The starting design was an 81-residue minibinder that laid three helices against its target, a Holliday junction resolvase.

Target sequence: MSNPSKAKGTAFESLVVAYLREHHNPATHRNVQMGRLDIGDIDGYYLHALEAKAEKSITLSDYIAQANREAINAGQPFGCAVVKRRMKGAADAYVVRDLATDVRLLNRLREMEFALRGVAPAAWTLIDRQHREAA

Starting binder: MEDENLKELLDAGKEHPKEFDKYKNELESAADELAILDEQDSDEENEKKKKELIRKIQETKGKIMDFMFVNVFLKKWKEQQ

Predicted structure:
Amino acid sequence: MSNPSKAKGTAFESLVVAYLREHHNPATHRNVQMGRLDIGDIDGYYLHALEAKAEKSITLSDYIAQANREAINAGQPFGCAVVKRRMKGAADAYVVRDLATDVRLLNRLREMEFALRGVAPAAWTLIDRQHREAA
Amino acid sequence: MEDENLKELLDAGKEHPKEFDKYKNELESAADELAILDEQDSDEENEKKKKELIRKIQETKGKIMDFMFVNVFLKKWKEQQ
Repeated sequence: MSNPSKAKGTAFESLVVAYLREHHNPATHRNVQMGRLDIGDIDGYYLHALEAKAEKSITLSDYIAQANREAINAGQPFGCAVVKRRMKGAADAYVVRDLATDVRLLNRLREMEFALRGVAPAAWTLIDRQHREAA
Repeated sequence: MEDENLKELLDAGKEHPKEFDKYKNELESAADELAILDEQDSDEENEKKKKELIRKIQETKGKIMDFMFVNVFLKKWKEQQ
């Protein structure tokens, strides 16, 4: 019966939303149906269209392809799938993206961290020296 | 300062000066203390103080990153939704 499977998927989405509200973005919520284009299941995962998967069989290629399409539809730079693990909470779920997407995300993170060096720049000179001397 | 992220961070700091200036001052103060310790003779007590100061600097960096996420990146992203 498809209703029990939908109830499990909805339950997993709710756990992911609760986790993200507590640890990431308090405005995180499940998407309502917004016409015919899929934009992912959850809104509020920074810069992502987020698709939630709680299926018996895990098909990574399909999940990645769907998440990347939903990112385009949602106007987000990244897509990923959060995949339920049996007998595990939301924090232990798999997060799946292709390597190219992951590299683009890490490059964005590096740019953001670089900005911090402009806050009290003399302090960063001292910190960098300590790391170089320790190496 | 040519970095767009830095400019937006500093602008957000002007909107929330009590919080931002606190973190900036904490970072500068800890760095000044570390510089003093770095010029002194290295012994067990000195190295312990340096490690604690480095921990404080890293902790304050985390607070500034949280501040930047909430007041710059997440805010801008929500406005574009």

The binder's first two helices and part of its third covered a largely hydrophobic stretch of the target, from M112 to I127. Farther along the third helix, the binder's F69, F73 and W77 gathered around target Y46. Polar contacts included a salt bridge from binder D38 to target R129 and hydrogen bonds from binder W77 and Q81 to target Q76.

All structures and outcomes here were computed, not measured in experiments. Each candidate changed one or two binder residues in the reference, meaning the best design up to that point.

## Candidate 1: Q81E

The predicted affinity of the Q81E variant came out behind that of the reference, the starting design. The binder's terminal glutamine had hydrogen-bonded to target Q76. Repulsion between glutamate and nearby target D43 is a possible cause, but the variant could not be placed reliably.

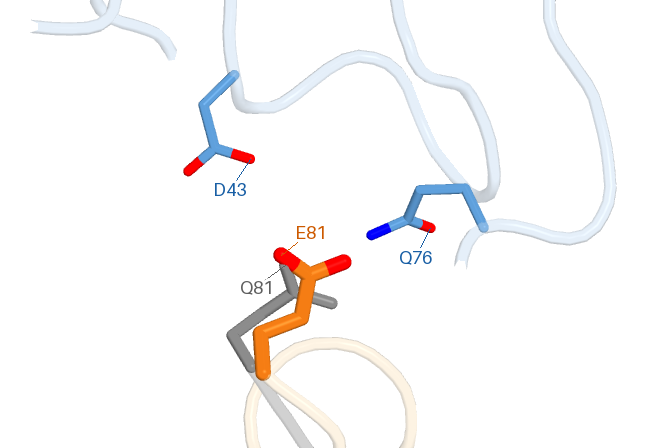
Q81E laid onto the earlier pose, with the old side chain gray, the new one orange, and target D43 and Q76 blue. Only one of the repeated predictions is pictured each time, with dashes for its possible hydrogen bonds; a bond that most other predictions lack is treated as absent in the text.

## Candidate 2: L6W

Relative to the reference, L6W was predicted to bind worse. Leucine in the first helix had rested against target G118. No dependable pose emerged with tryptophan, whose rings may be too bulky so close to the target's backbone.

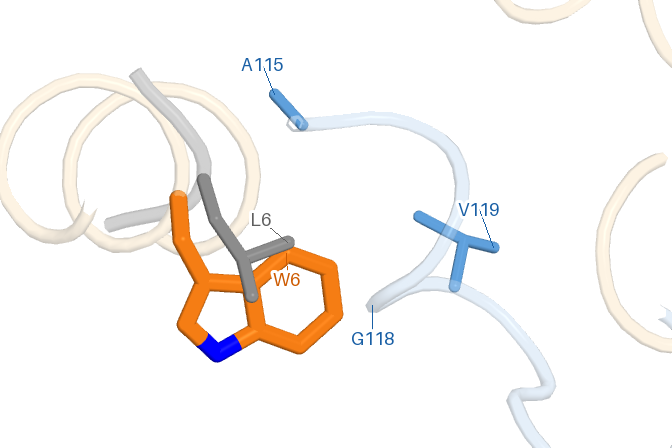
L6W overlaid on the earlier pose beside target A115, G118 and V119.

## Candidate 3: L74N

According to the prediction, L74N made the binder worse at holding the target. This third-helix leucine had lain against target N25. The variant's placement was uncertain, but the result suggests that nonpolar packing was useful even against a polar neighbor.

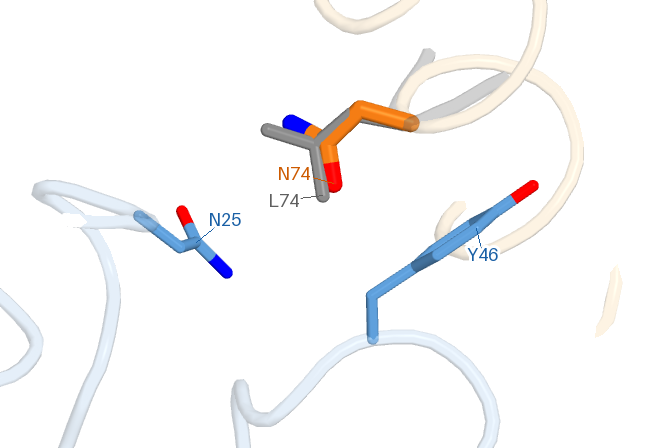
L74N on the earlier pose, near target N25 and Y46.

## Candidate 4: M65Y

The binder carrying M65Y underperformed the reference in predicted binding. Methionine in the third helix had met target L116. A rigid ring may fit there less easily than a flexible chain, though no trustworthy structure was available to confirm that.

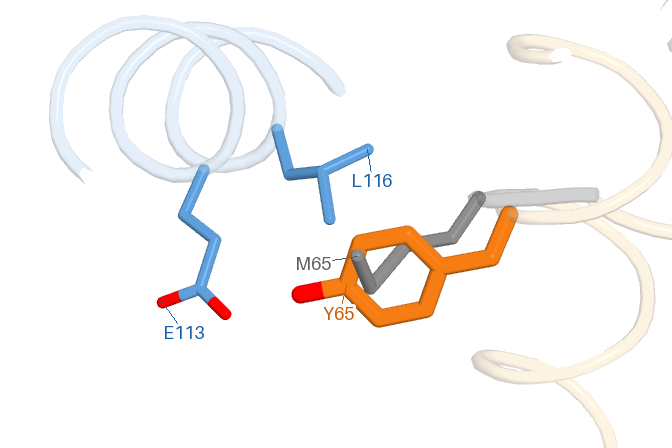
M65Y superimposed on the earlier pose, with target E113 and L116.

## Candidate 5: L27Y

In the model, L27Y appeared to weaken binding. Leucine in the second helix had nestled against target A120 and W124. Tyrosine left the binding arrangement unresolved, perhaps because it needed more room than that surface offered.

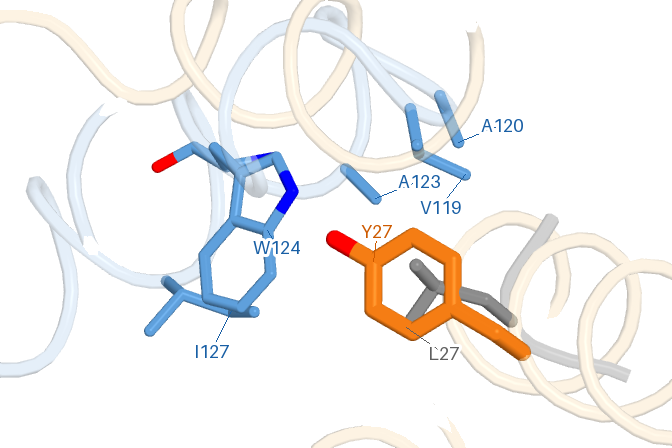
L27Y on the earlier pose, among target V119, A120, A123, W124 and I127.

## Candidate 6: L9V

With L9V, the binder's predicted grip stayed about the same. Leucine in the first helix had packed against target V119, which the shorter valine only grazed. A new contact between binder E2 and target F114 may have compensated. The change was not kept.

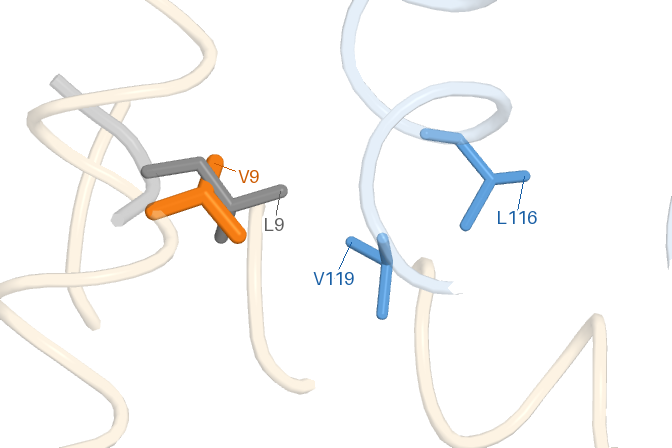
L9V beside target L116 and V119.

## Candidate 7: K61L/F73L

Set against the reference, K61L/F73L fell behind in computed affinity. In the third helix, K61 had leaned on target L116 and W124, and F73 on target Y46 and M112. The leucines' contacts could not be established, and neither change could be blamed alone.

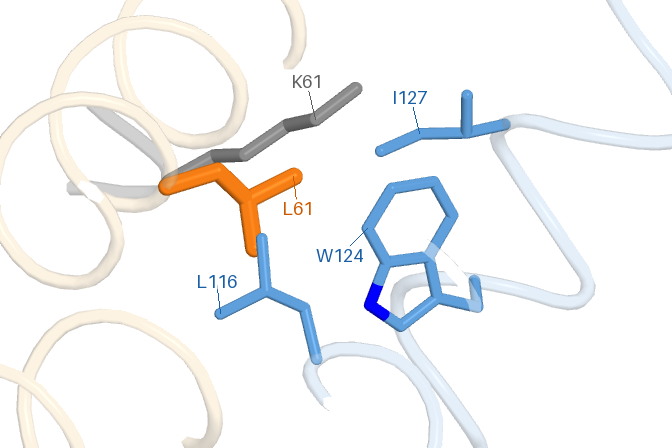
K61L with target L116, W124 and I127.

## Candidate 8: E28L/M65K

E28L/M65K was expected to bind less well than the reference. E28, in the second helix, had only skimmed target A120, while M65 had covered target L116. A charge beside that leucine could be costly, but the pose was uncertain and the two effects were not separated.

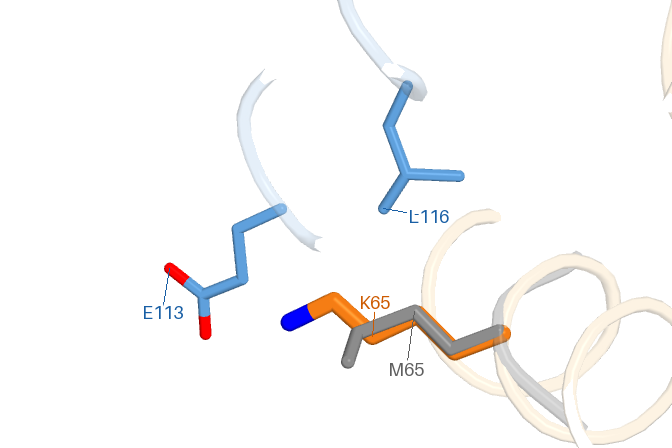
M65K laid onto the earlier pose near target E113 and L116.

## Candidate 9: Q81K

By the prediction, Q81K made the binder no better or worse at holding the target. Lysine gave up the hydrogen bond to target Q76 and found no lasting partner, and binder L9 lost its packing against target V119. That bond therefore seemed dispensable, which points toward charge as the earlier trouble with glutamate. The starting design remained the reference.

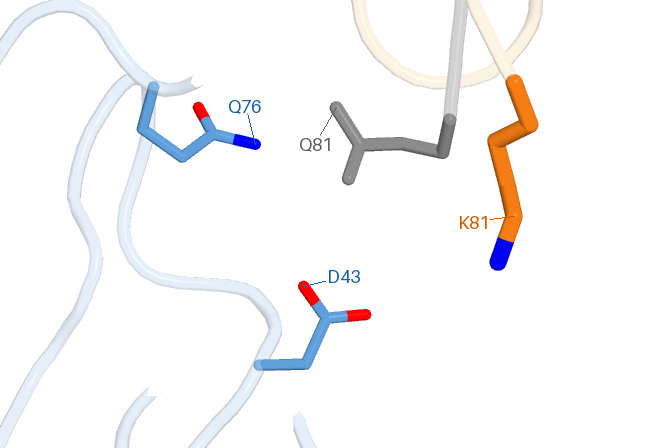
Q81K with target D43 and Q76.

## Candidate 10: I57F

The binder carrying I57F outperformed the reference in modelled binding. Isoleucine in the third helix had reached only target I127, whereas phenylalanine spanned target A123, W124 and I127. The broader ring probably covered this hydrophobic patch more fully. Elsewhere, binder L34 gained contact with target Q130, and binder L27 lost contact with target W124. I57F was carried forward as the new reference.

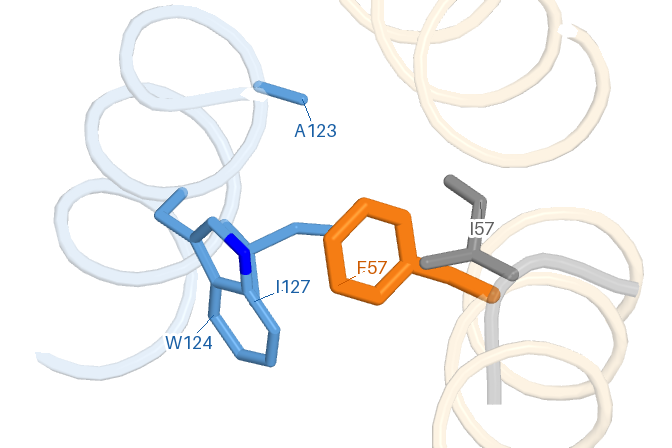
I57F against target A123, W124 and I127.

## Candidate 11: L27F

In the model, L27F appeared to leave the binder far worse at binding. Leucine had still rested on target A120, and its replacement yielded no reliable pose. Since tyrosine had also fared poorly here, ring bulk seemed a likelier problem than tyrosine's hydroxyl.

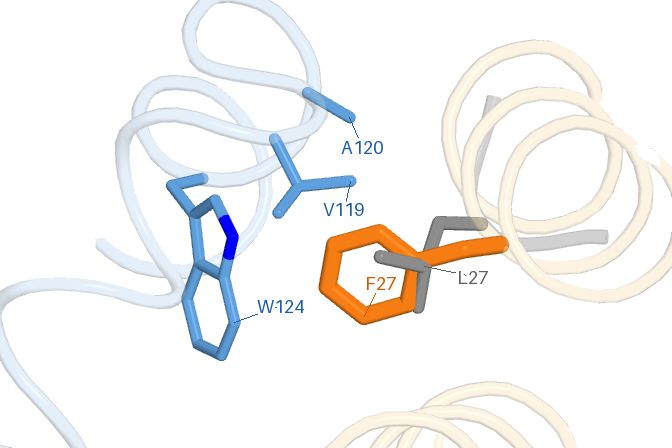
L27F overlaid on the earlier pose, with target V119, A120 and W124.

## Candidate 12: K78R

With K78R, the binder was predicted to grip the target less well. Lysine, late in the third helix, had merely brushed target N25 and A27, and the variant could not be positioned with confidence. Such light contacts did not explain the cost of a change that preserved charge.

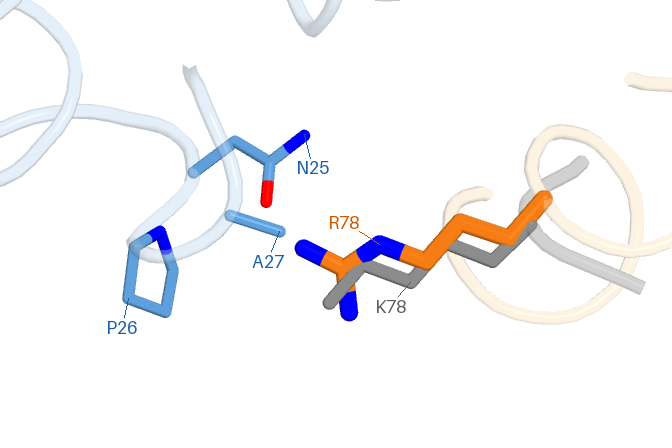
K78R on the earlier pose beside target N25, P26 and A27.

## Candidate 13: M1V

The computed affinity of M1V came out even with the reference. Neither methionine nor valine at the binder's first position made lasting contact with the target, consistent with the neutral result. Methionine stayed.

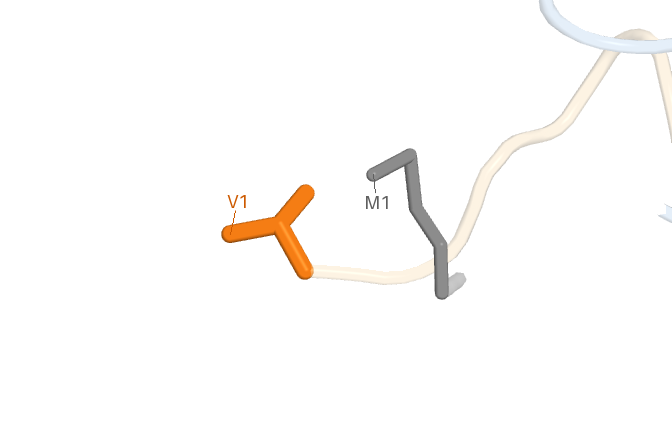
M1V with the old binder laid onto the new pose and no target residue close enough to draw.

## Candidate 14: F20Y/K50Y

Relative to the reference, F20Y/K50Y was predicted to bind far worse. F20 in the second helix had pressed against target V119, while K50 in the third had scarcely reached target Q130. Either a hydroxyl beside the valine or a bulky ring at position 50 might have interfered, but the paired changes and unsettled pose left the cause open.

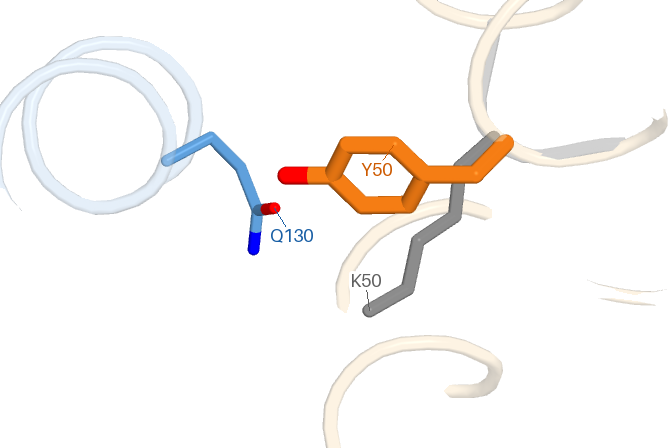
K50Y superimposed on the earlier pose near target Q130.

## Candidate 15: K24M/Q81H

According to the prediction, K24M/Q81H greatly weakened the binder's hold. K24 in the second helix had lain against target V119, while Q81 by now only grazed target D43 and Q76. With no credible placement for the variant, the loss could not be assigned to either change.

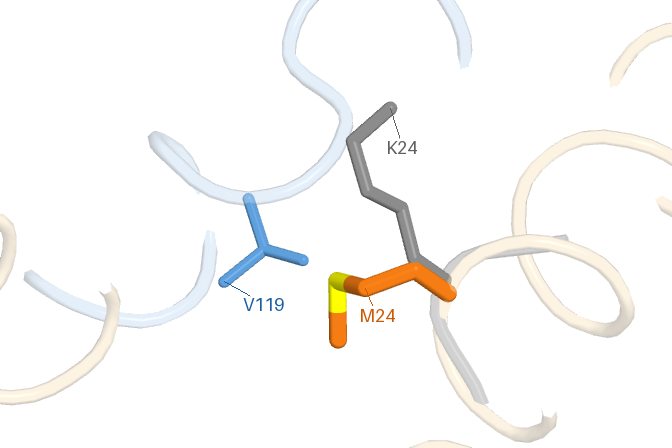
K24M on the earlier pose beside target V119.

## Candidate 16: L6E/W77E

The binder carrying L6E/W77E fell short of the reference in computed binding. L6 had contacted target A115 and G118. W77 had spread across target G44, Y45, Y46 and L47, and both touched and hydrogen-bonded to target Q76. Glutamates would plausibly replace that packing poorly, though their contacts and separate effects remained unknown.

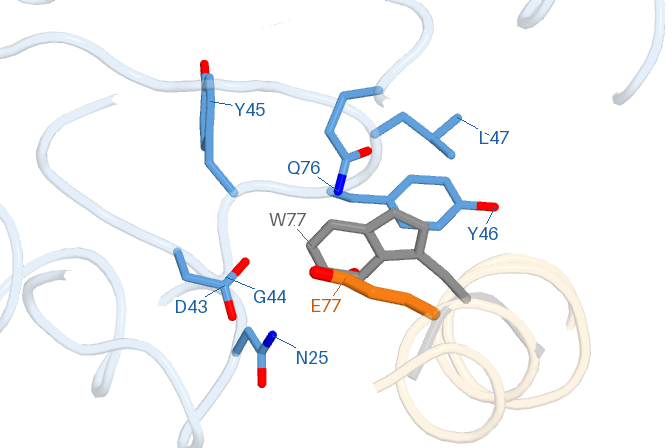
W77E with target N25, D43 through L47, and Q76.

## Candidate 17: K61N

In the model, K61N appeared to improve binding. In the current reference, lysine had packed against target E113 and W124 and formed a salt bridge with the former. Asparagine kept only the W124 contact, while binder K24 gained a hydrogen bond to the backbone of target V119. A short polar side chain may have let the helices settle more favorably, outweighing the lost salt bridge. K61N joined I57F in the reference.

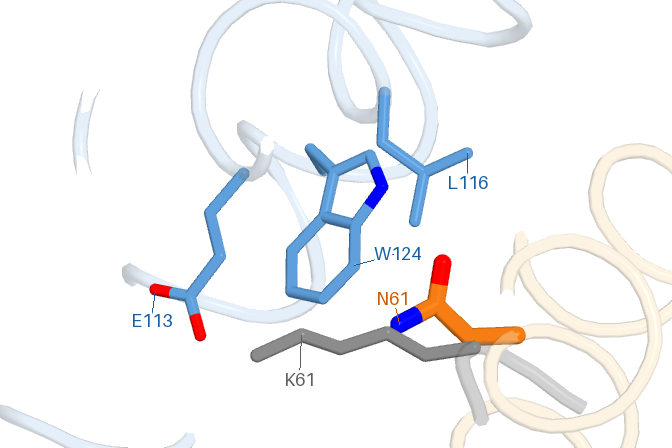
K61N with target E113, L116 and W124.

## Candidate 18: L74K

With L74K, the binder's predicted grip weakened. Leucine's packing against target N25 gave way to a glancing contact between lysine and target P26. Binder W77 also lost its contacts with target Y45 and Q76, including the hydrogen bond. Taken with L74N, this suggested that leucine helped seat this end of the helix.

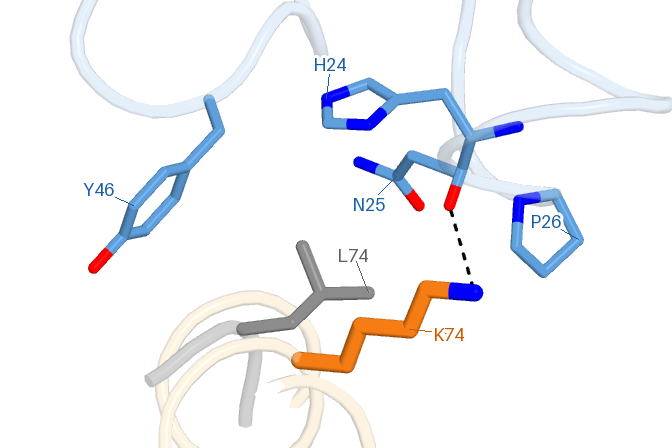
L74K among target H24, N25, P26 and Y46.

## Candidate 19: K50G/F73L

The predicted affinity of K50G/F73L came out far ahead of the reference. Glycine dropped lysine's faint contact with target Q130, and leucine kept phenylalanine's partners, target Y46 and M112. New packing appeared elsewhere, with binder N5, A31 and D38 meeting target M112, I127 and Q130, respectively.

The smaller side chains may have allowed a closer overall fit. Neither could take sole credit, and F73L had also been part of a weaker candidate with K61L. Both changes were kept.

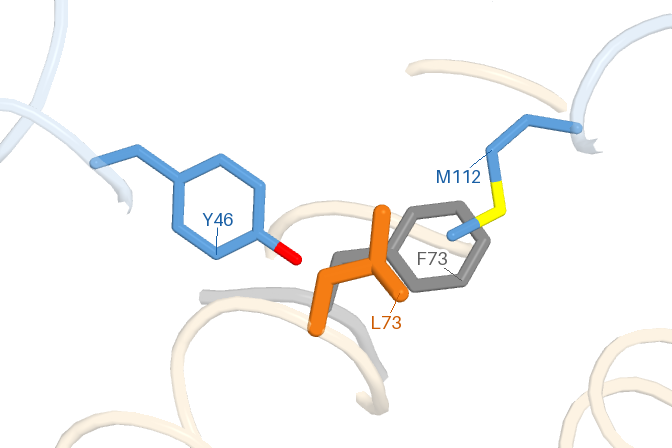
F73L beside target Y46 and M112.

## What the predictions favored

The best design overall was K50G/I57F/K61N/F73L, which had a confidently modelled interface and was predicted to bind far better than the start.

Final binder: MEDENLKELLDAGKEHPKEFDKYKNELESAADELAILDEQDSDEENEKKGKELIRKFQETNGKIMDFMFVNVLLKKWKEQQ

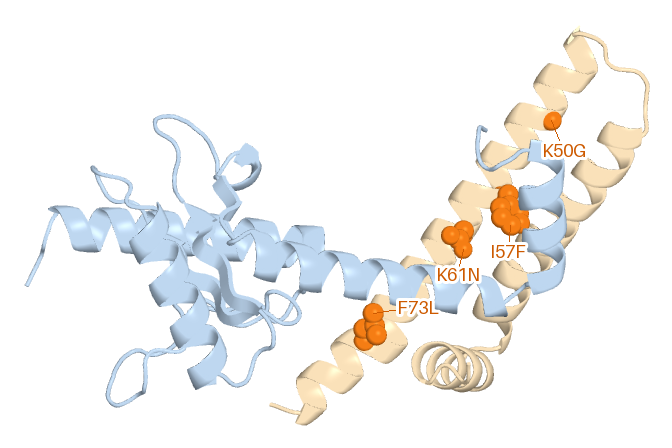
The whole final complex, with the target pale blue, the binder pale orange, and side chains that differ from the start as orange spheres.

The predictions favored mainly hydrophobic coverage of two target regions. On the stretch from target M112 to I127, that meant an aromatic ring at binder position 57, leucines at 6 and 27, and flexible methionine at 65. Binder L9, F20, A31, I64 and M68 added packing, K24 supplied a hydrogen bond to the target's backbone, and asparagine was preferred to lysine at 61.

Around target Y46 and N25, the interface rested on binder F69, L73, L74 and W77, with tryptophan providing both a broad surface and a hydrogen bond. Leucine at 73 and glycine at 50 were supported only as a pair.

The predictions argued against aromatic replacements at binder positions 6, 27 and 65, polar or charged residues at 74, arginine at 78 and glutamate at 81. Extra bulk paid off at 57, where a ring could spread across target A123, W124 and I127.